# Antibody substitutions against UPF0102 protein J5692_05175

The target is UPF0102 protein J5692_05175 from Bacteroidales.

Target sequence: MDATGKRGEDAAALWLESRGHSILSRNWRGGRVELDIVSIDPEGIHFVEVKSRTAPVMADPAVNVNYAKQQHLVAAARKWLKGNPAFGDHEIFFDIITVIFDHKETHINYYRQAFIPTYA

Starting antibody Fv, numbered sequentially along each chain: VH: QVQLQQSGPGLVKPSQTLSLTCTVAGGSGSSRRYFDSWIRQPAGKGLEWIGRIYNSGIINYNPSLKSRVTISVDTSKNQFSLRLSSVTAEDTAVYYCARLEVSRRGIEDWTEVWGKGTTVTVSS VL: AIRMTQSPSSLSASVGDRVTITCQASQDINNWRNWYQQKPGKAPKLLIYVTKYLQTGVPSRFSGSGFGTDFTFTISSLQPEDIATYYCQQTGEYTTTFGQGTKLEIK

A model of the two together, with the target as the first chain:
């Protein structure tokens, strides 16, 4: 992960903690799949994808998750849950955080439940 | 409220198998997820995790002990057990069992209970 | 193998003091952190799970926080009954590892 990606993930993790999340995993790898951040809050488990950029940008990074990426994230989440059976009854969410570094400012947008998995 | 009762011999000869059992009382009827663990502590030293078994049946072992350790469950007796083979004096310790119950939703009200410990001495 | 290093290994403090114990993992964090108290002659007791959540019945003077490989346990105002050894633990997928412990004494 490059320096901008590391800064973005750190910012996202701190932001999530400020909003009542606790971090369960970061940069988790399960074979060929990976997850940026896994967090928990009162509603359940969040599989959070972090997208970071340095300004200037014309718009927020694309928050659409294409079908192939959705399939990879769902597969990663299943592997994570299999390895963490204590959380088998929790609701799960697939979220996006965008982080834009703009001079001395950091702009964070949180997209809770950026997609709902279709049947796999 | 869950209580854990430990049983098993306190003296084991070198090269034999250490066998300990933990009986769960007072907690039946809950549908909460849980896992049961074995932990040991040599006199005057820190805690060493041995392994755990989830109520789903998944087992994880400490890699340094994995070749000698077996954890098992007897659901009919509400018991889980530890077997440690080929013991040496280095296995002398207080052995604890513990159960962690995880809340059904969210993060609140996780509960962990420990047994009182069993002192096991490995000596000829 | 992941090592969990606690600092300090021992500590003397006065009643009413703020006490801080740190725990550092040797590798990147993939598992969450818990904190345990063990009084002499007794089994350990879970105080804090998943970084910052108190088990029911644990006094509010205990708190936890952490980020990355560095995690902190705090007693906001030390009480006489807090004499114990404190352990950090990492746990999650596959393995559990305890720190070496921090012995806390009252001056």
């Amino acid at each position: 992960m490059d320096a901008t990606g590391k800064r973005g993930e750190d910012a996202a993790a701190l932001w999530l903690e400020s909003r009542g999340h606790s971090i369960l995993s970061r940069n988790w790898r399960g074979g060929r799949v990976e997850l940026d951040i896994v967090s928990i809050d009162p509603e359940g488990i969040h599989f959070v994808e972090v997208k970071s950029r340095t300004a200037p940008v014309m718009a927020d990074p694309a928050v659409n998750v294409n079908y192939a990426k959705q399939q990879h994230l769902v597969a990663a989440a299943r592997k994570w849950l299999k390895g963490n059976p204590a959380f088998g009854d929790h609701e799960i969410f697939f979220d996006i955080i965008t982080v834009i570094f703009d001079h001395k400012e950091t702009h964070i947008n949180y997209y809770r439940q950026a997609f709902i998995p279709t049947y796999a | 409220q869950v209580q854990l009762q430990q049983s098993g011999p306190g003296l084991v000869k070198p090269s034999q198998t250490l066998s300990l059992t933990c009986t769960v009382a007072g907690g039946s009827g809950s549908s909460r997820r849980y896992f049961d663990s074995w932990i040991r502590q040599p006199a005057g030293k820190g805690l060493e995790w041995i392994g755990r078994i989830y109520n789903s049946g998944i087992i994880n072992y400490n890699p340094s002990l994995k070749s000698r350790v077996t954890i098992s469950v007897d659901t009919s007796k509400n018991q889980f057990s530890l077997r440690l083979s080929s013991v040496t004096a280095e296995d002398t310790a207080v052995y604890y069992c513990a159960r962690l119950e995880v809340s059904r939703r969210g993060i609140e009200d996780w509960t962990e209970v420990w047994g009182k410990g069993t002192t096991v001495t490995v000596s000829s | 193998a992941i090592r969990m290093t606690q600092s300090p290994s021992s500590l003397s403090a006065s009643v009413g003091d703020r006490v801080t114990i740190t725990c550092q993992a040797s590798q990147d964090i993939n598992n969450w952190r818990n904190w345990y108290q063990q009084k002499p002659g007794k089994a350990p007791k879970l105080l804090i799970y998943v970084t910052k959540y108190l088990q029911t019945g644990v006094p509010s003077r205990f708190s936890g926080s952490g980020f990355g490989t560095d995690f902190t346990f705090t007693i906001s105002s030390l009480q006489p009954e807090d004499i114990a050894t404190y352990y950090c633990q990492q746990t999650g997928e596959y393995t559990t590892t305890f720190g070496q412990g921090t012995k806390l004494e009252i001056k």

All structures here are computer models, and the binding outcomes drawn from them are predictions rather than measurements.

## The CDR loops of VH and VL

Problem: What follows from G to S at position 106 of VH, in CDR-H3, with Y to P at position 53 of VL, in CDR-L2?

Solution: The mutant is predicted to weaken binding greatly and cannot be placed reliably on the target. Originally, the VH G106 backbone hydrogen-bonds to target H90, and VL Y53 to target S22. Either serine or proline could distort its loop. The starting design remains the incumbent.

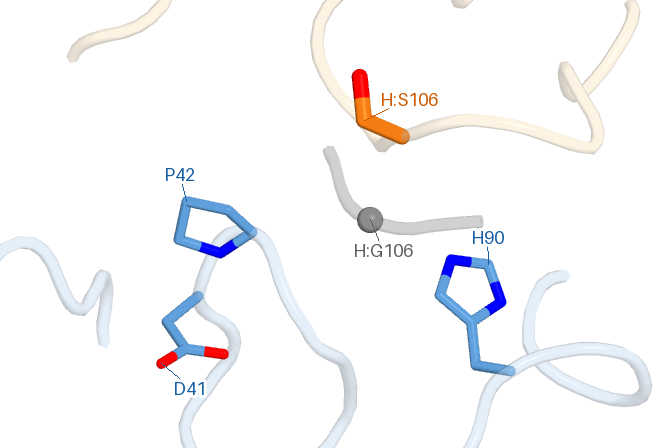
VH G106S overlaid on the earlier pose near target D41, P42 and H90, with the old side chain gray, the new orange and target residues blue. In every panel, a dashed line is a polar contact in that particular model; the text counts only contacts that most of the models share.

Problem: How does Y to F at position 54 of VH, in CDR-H2, affect binding?

Solution: Predicted binding weakens sharply, and the pose becomes uncertain. VH Y54 rests against target P85, as aromatic rings often do with proline. Phenylalanine keeps the ring, so that contact does not explain the loss, though a polar group on the ring may matter.

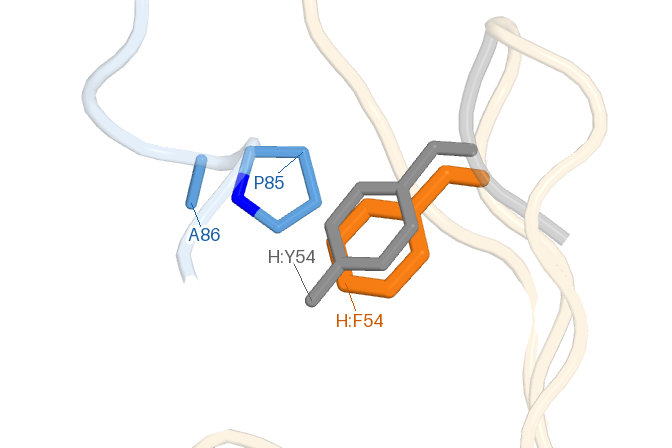
VH Y54F near target P85 and A86.

Problem: What about R to Y at position 33 of VH, in CDR-H1, with E to Q at position 93 of VL, in CDR-L3?

Solution: Much weaker binding is predicted, with no dependable pose. In the incumbent, VH R33 forms a salt bridge with target D89 and hydrogen-bonds to the target P85 backbone, while VL E93 hydrogen-bonds to target W28. Both substitutions remove a charge, and either may be responsible.

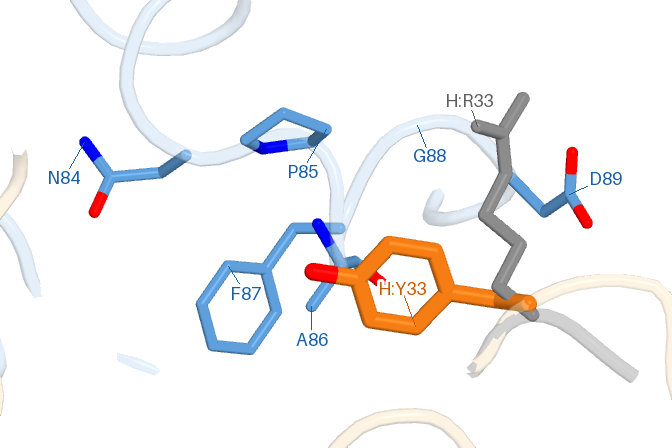
VH R33Y overlaid on the earlier pose beside target N84 through D89.

Problem: Consider R to Q at position 105 of VH, in CDR-H3, with G to A at position 92 of VL, in CDR-L3. What happens?

Solution: The pair is predicted to weaken binding severely, leaving the placement unresolved. VH R105 only grazes target H90, and VL G92 target N84. Such marginal contacts do not account for the result.

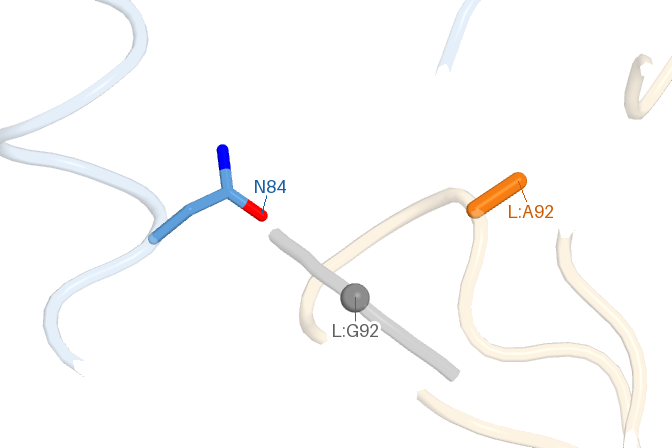
VL G92A overlaid on the earlier pose near target N84.

Problem: In CDR-L1 of VL, what comes of D to E at position 28 and N to F at position 30?

Solution: Modelled binding is far weaker, and no trustworthy complex emerges. VL D28 has no lasting target contact, whereas the VL N30 backbone hydrogen-bonds to target S25. A bulky ring might disturb that fit, although this mutant cannot separate the substitutions.

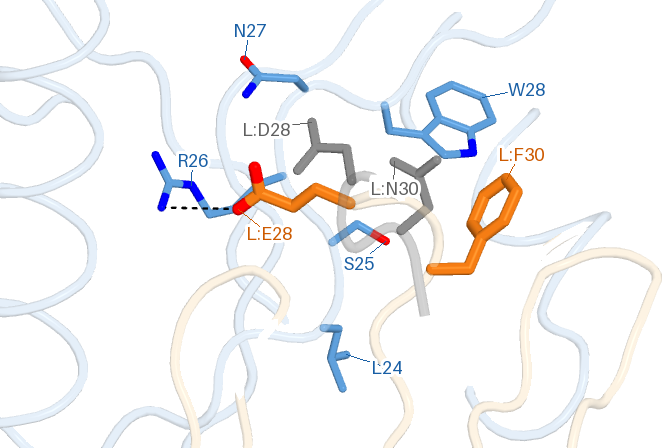
VL N30F and D28E beside target L24 through W28.

## CDR-H2, CDR-L2 and neighbouring loops

Problem: What is the effect of S to D at position 56 of VH, in CDR-H2, with T to N at position 91 of VL, in CDR-L3?

Solution: This mutant is predicted to strengthen binding and becomes the incumbent. VH 56 still just brushes target P85, and VL 91 still lacks a steady contact. Elsewhere, VH F35 and Y54 meet target A86, and VL N31 gains a backbone hydrogen bond with target L24, while VL N30 and E93 lose theirs to target S25 and N84. The benefit may come indirectly, through shifted loops.

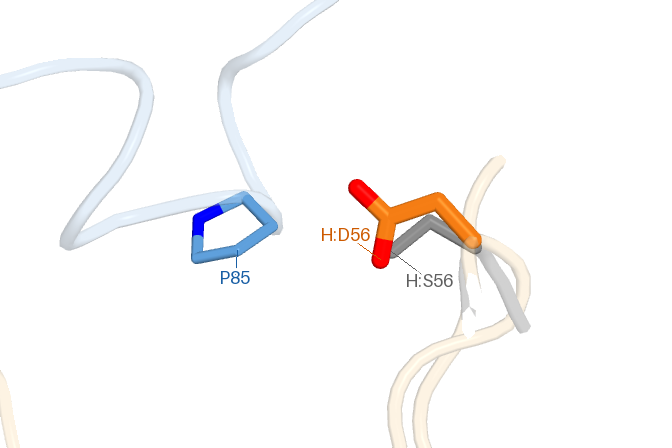
VH S56D near target P85.

Problem: How does the incumbent respond to F to Y at position 35 of VH, in CDR-H1, and K to R at position 52 of VL, in CDR-L2?

Solution: Predicted binding strengthens, and both substitutions are carried forward. Where VL K52 only skimmed the surface, arginine forms a salt bridge with target E17, lies against G20, and hydrogen-bonds to S22 and the backbones of E17 and H21. VH Y35 gives up the contact with target A86. Arginine's broad, donor-rich tip is a plausible source of the gain, but it is not tested alone.

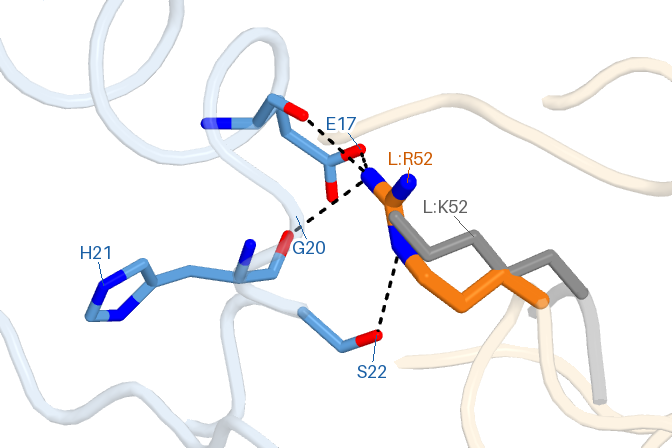
VL K52R among target E17, G20, H21 and S22.

Problem: What results from Y to L at position 54 of VH with R to N at position 52 of VL?

Solution: A steep weakening of binding is predicted, without a credible pose. Leucine removes the ring beside target P85, and asparagine is short and neutral, unable to form a salt bridge with target E17. Both could contribute.

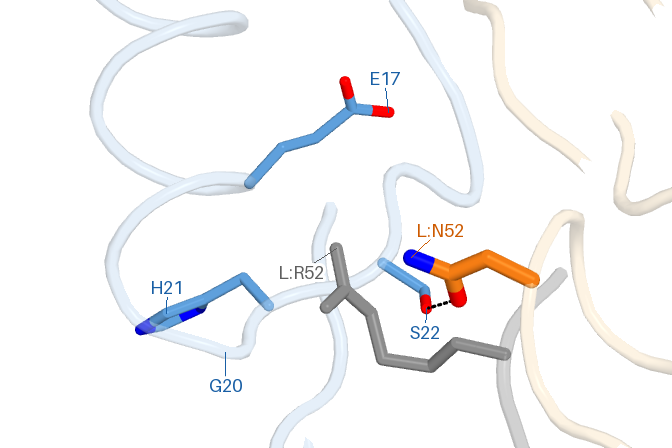
VL R52N near target E17, G20, H21 and S22.

Problem: Within VL, what do N to L at position 30 and R to T at position 52 do?

Solution: Together they are predicted to weaken binding markedly. VL N30, which in this incumbent hydrogen-bonds to the target R26 backbone, gives way to a leucine lying against target S25. VL T52 retains only a faint touch on target S22, and VL V50 loses its backbone bond there. New nonpolar contacts apparently cannot replace these polar ones.

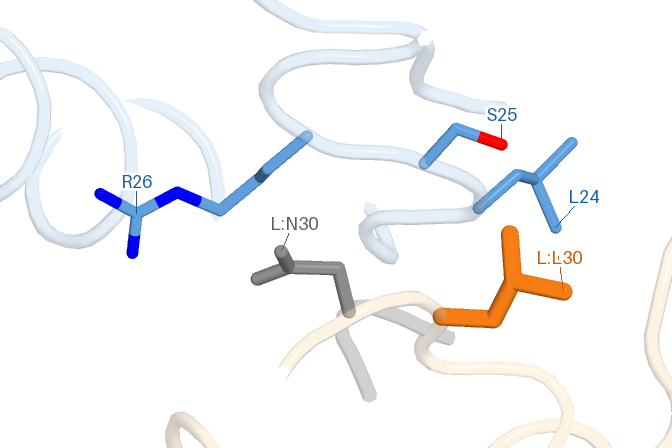
VL N30L beside target L24, S25 and R26.

## CDR-H3 and the VL loops

Problem: What does E to L at position 108 of VH, in CDR-H3, do on its own?

Solution: It is predicted to strengthen binding, giving a new incumbent. VH E108 scarcely reaches target P42, and leucine makes no steady contact, so the contacts offer no explanation. Removing a negative charge near target D41 and D89 might help.

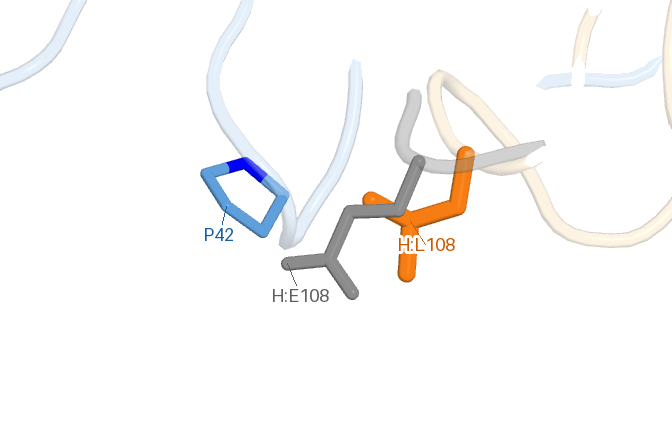
VH E108L near target P42.

Problem: What happens with N to F at position 30 of VL alone?

Solution: Computed binding is much weaker. Contact moves from target R26 to S25, as it did with leucine, and a new hydrogen bond from VL E93 to target N84 does not compensate. This position seems to suit a small polar residue better than a large hydrophobic one.

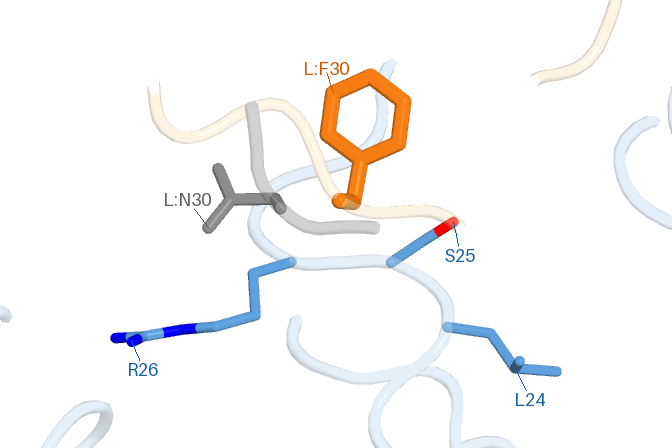
VL N30F beside target L24, S25 and R26.

Problem: How do R to S at position 33 of VH and E to Y at position 93 of VL fare?

Solution: They are predicted to weaken binding drastically, and the pose is unreliable. Serine cannot reproduce the salt bridge to target D89, and tyrosine replaces the carboxylate bonded to target W28 with a bulky ring near G83. Their separate effects remain unknown.

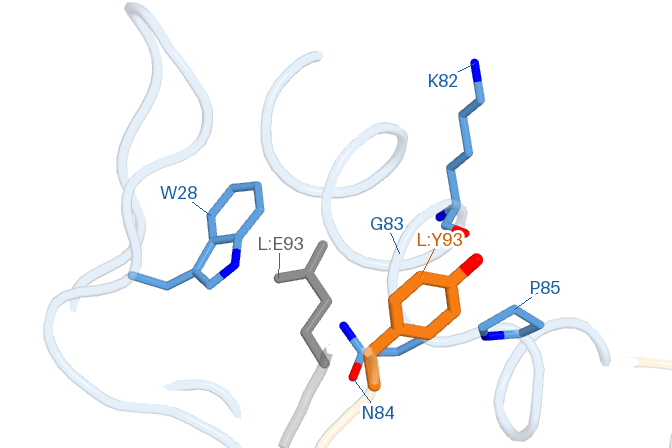
VL E93Y overlaid on the earlier pose near target W28, G83 and N84.

Problem: In CDR-L2 of VL, what follows from R to H at position 52 and Y to F at position 53?

Solution: The prediction is far weaker binding. Histidine keeps a hydrogen bond to target S22 but loses the salt bridge and backbone bonds around E17 and H21. VL 53 touches the target only lightly with either ring, so arginine's loss is the likelier cause.

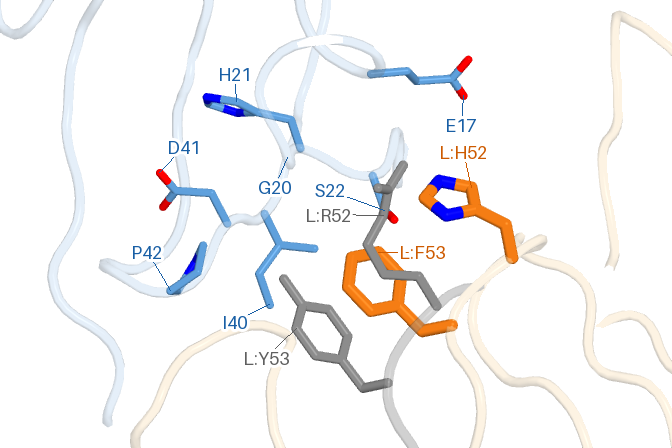
VL R52H and Y53F near target E17, H21, S22 and I40.

Problem: What about G to L at position 106 of VH with N to D at position 31 of VL, in CDR-L1?

Solution: The mutant is predicted to weaken binding. Before and after, VH 106 grazes target H90 and VL 31 grazes target I23 and L24, while VH R104 newly meets target D89. These contacts leave the decline unexplained, though lost glycine flexibility or an unpaired charge could contribute.

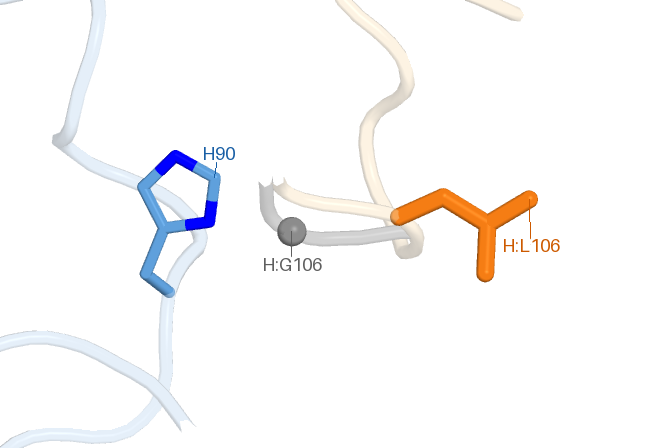
VH G106L near target H90.

## Around target P85 and E17

Problem: In CDR-H2 of VH, what comes of D to Y at position 56 and I to V at position 58?

Solution: Modelled binding weakens. Tyrosine settles against target P85, while the shorter valine loses isoleucine's light touch on target K82 and P85. VL D28 also gains a salt bridge with target R26. Added contacts evidently need not improve a design, and the cause here is unclear.

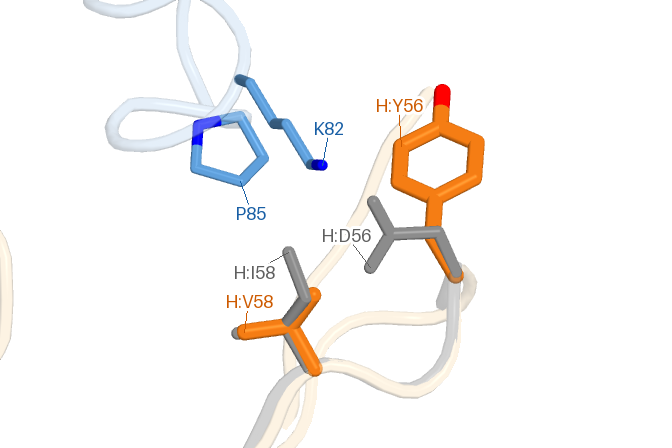
VH D56Y and I58V near target K82 and P85.

Problem: How does Y to W at position 54 of VH compare with the incumbent?

Solution: It is predicted to leave binding about unchanged, so tyrosine stays. Tryptophan covers target P85 and extends to A86. Unlike phenylalanine and leucine, both tolerated residues combine an aromatic ring with a polar group, which may be what this position needs.

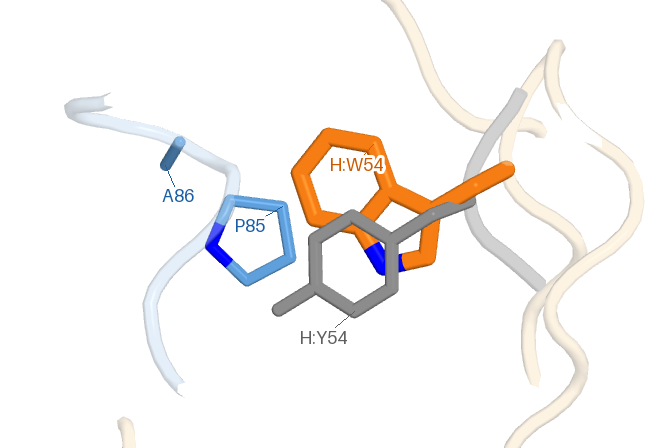
VH Y54W against target P85 and A86.

Problem: What is the effect of R to G at position 33 of VH with R to N at position 52 of VL?

Solution: Binding is predicted to weaken greatly, and the antibody finds no convincing placement. The mutant removes the arginines that pair with target D89 and E17, probably loosening the grip of both chains.

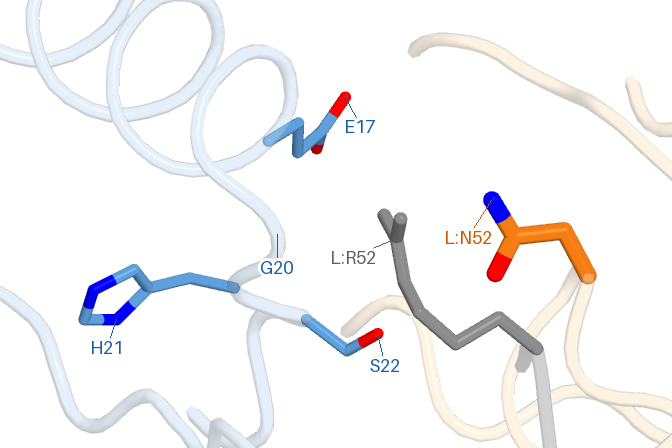
VL R52N beside target E17, G20, H21 and S22.

## The whole interface

The best design carries VH Y35, D56 and L108 with VL R52 and N91. It has a confident modelled interface and is predicted to bind much more strongly than the start.

Final sequence: VH: QVQLQQSGPGLVKPSQTLSLTCTVAGGSGSSRRYYDSWIRQPAGKGLEWIGRIYNDGIINYNPSLKSRVTISVDTSKNQFSLRLSSVTAEDTAVYYCARLEVSRRGILDWTEVWGKGTTVTVSS VL: AIRMTQSPSSLSASVGDRVTITCQASQDINNWRNWYQQKPGKAPKLLIYVTRYLQTGVPSRFSGSGFGTDFTFTISSLQPEDIATYYCQQNGEYTTTFGQGTKLEIK

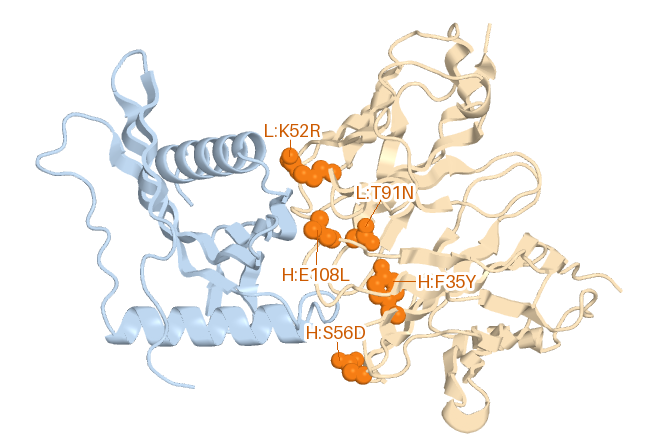
The final complex, with the target pale blue, the binder pale orange and side chains that differ from the start as orange spheres.

The predictions favor arginine at VH 33 and VL 52, facing target D89 and E17, and glutamate at VL 93 beside target W28, although these positions change only alongside others. They also favor tyrosine or tryptophan at VH 54 against target P85, a small polar asparagine at VL 30 beside target R26, and leucine over glutamate at VH 108.

Hydrophobic side chains, never varied here, complete the modelled interface. VH V102 and W110 with VL W32 and V50 cover target A86, F87 and L24, while framework VL F67 lies against target A13, L14 and I23.

The predictions argue against bulky hydrophobic residues at VL 30, phenylalanine at VH 54 and shorter replacements for either arginine. More tentatively, they favor keeping the glycines at VH 106 and VL 92.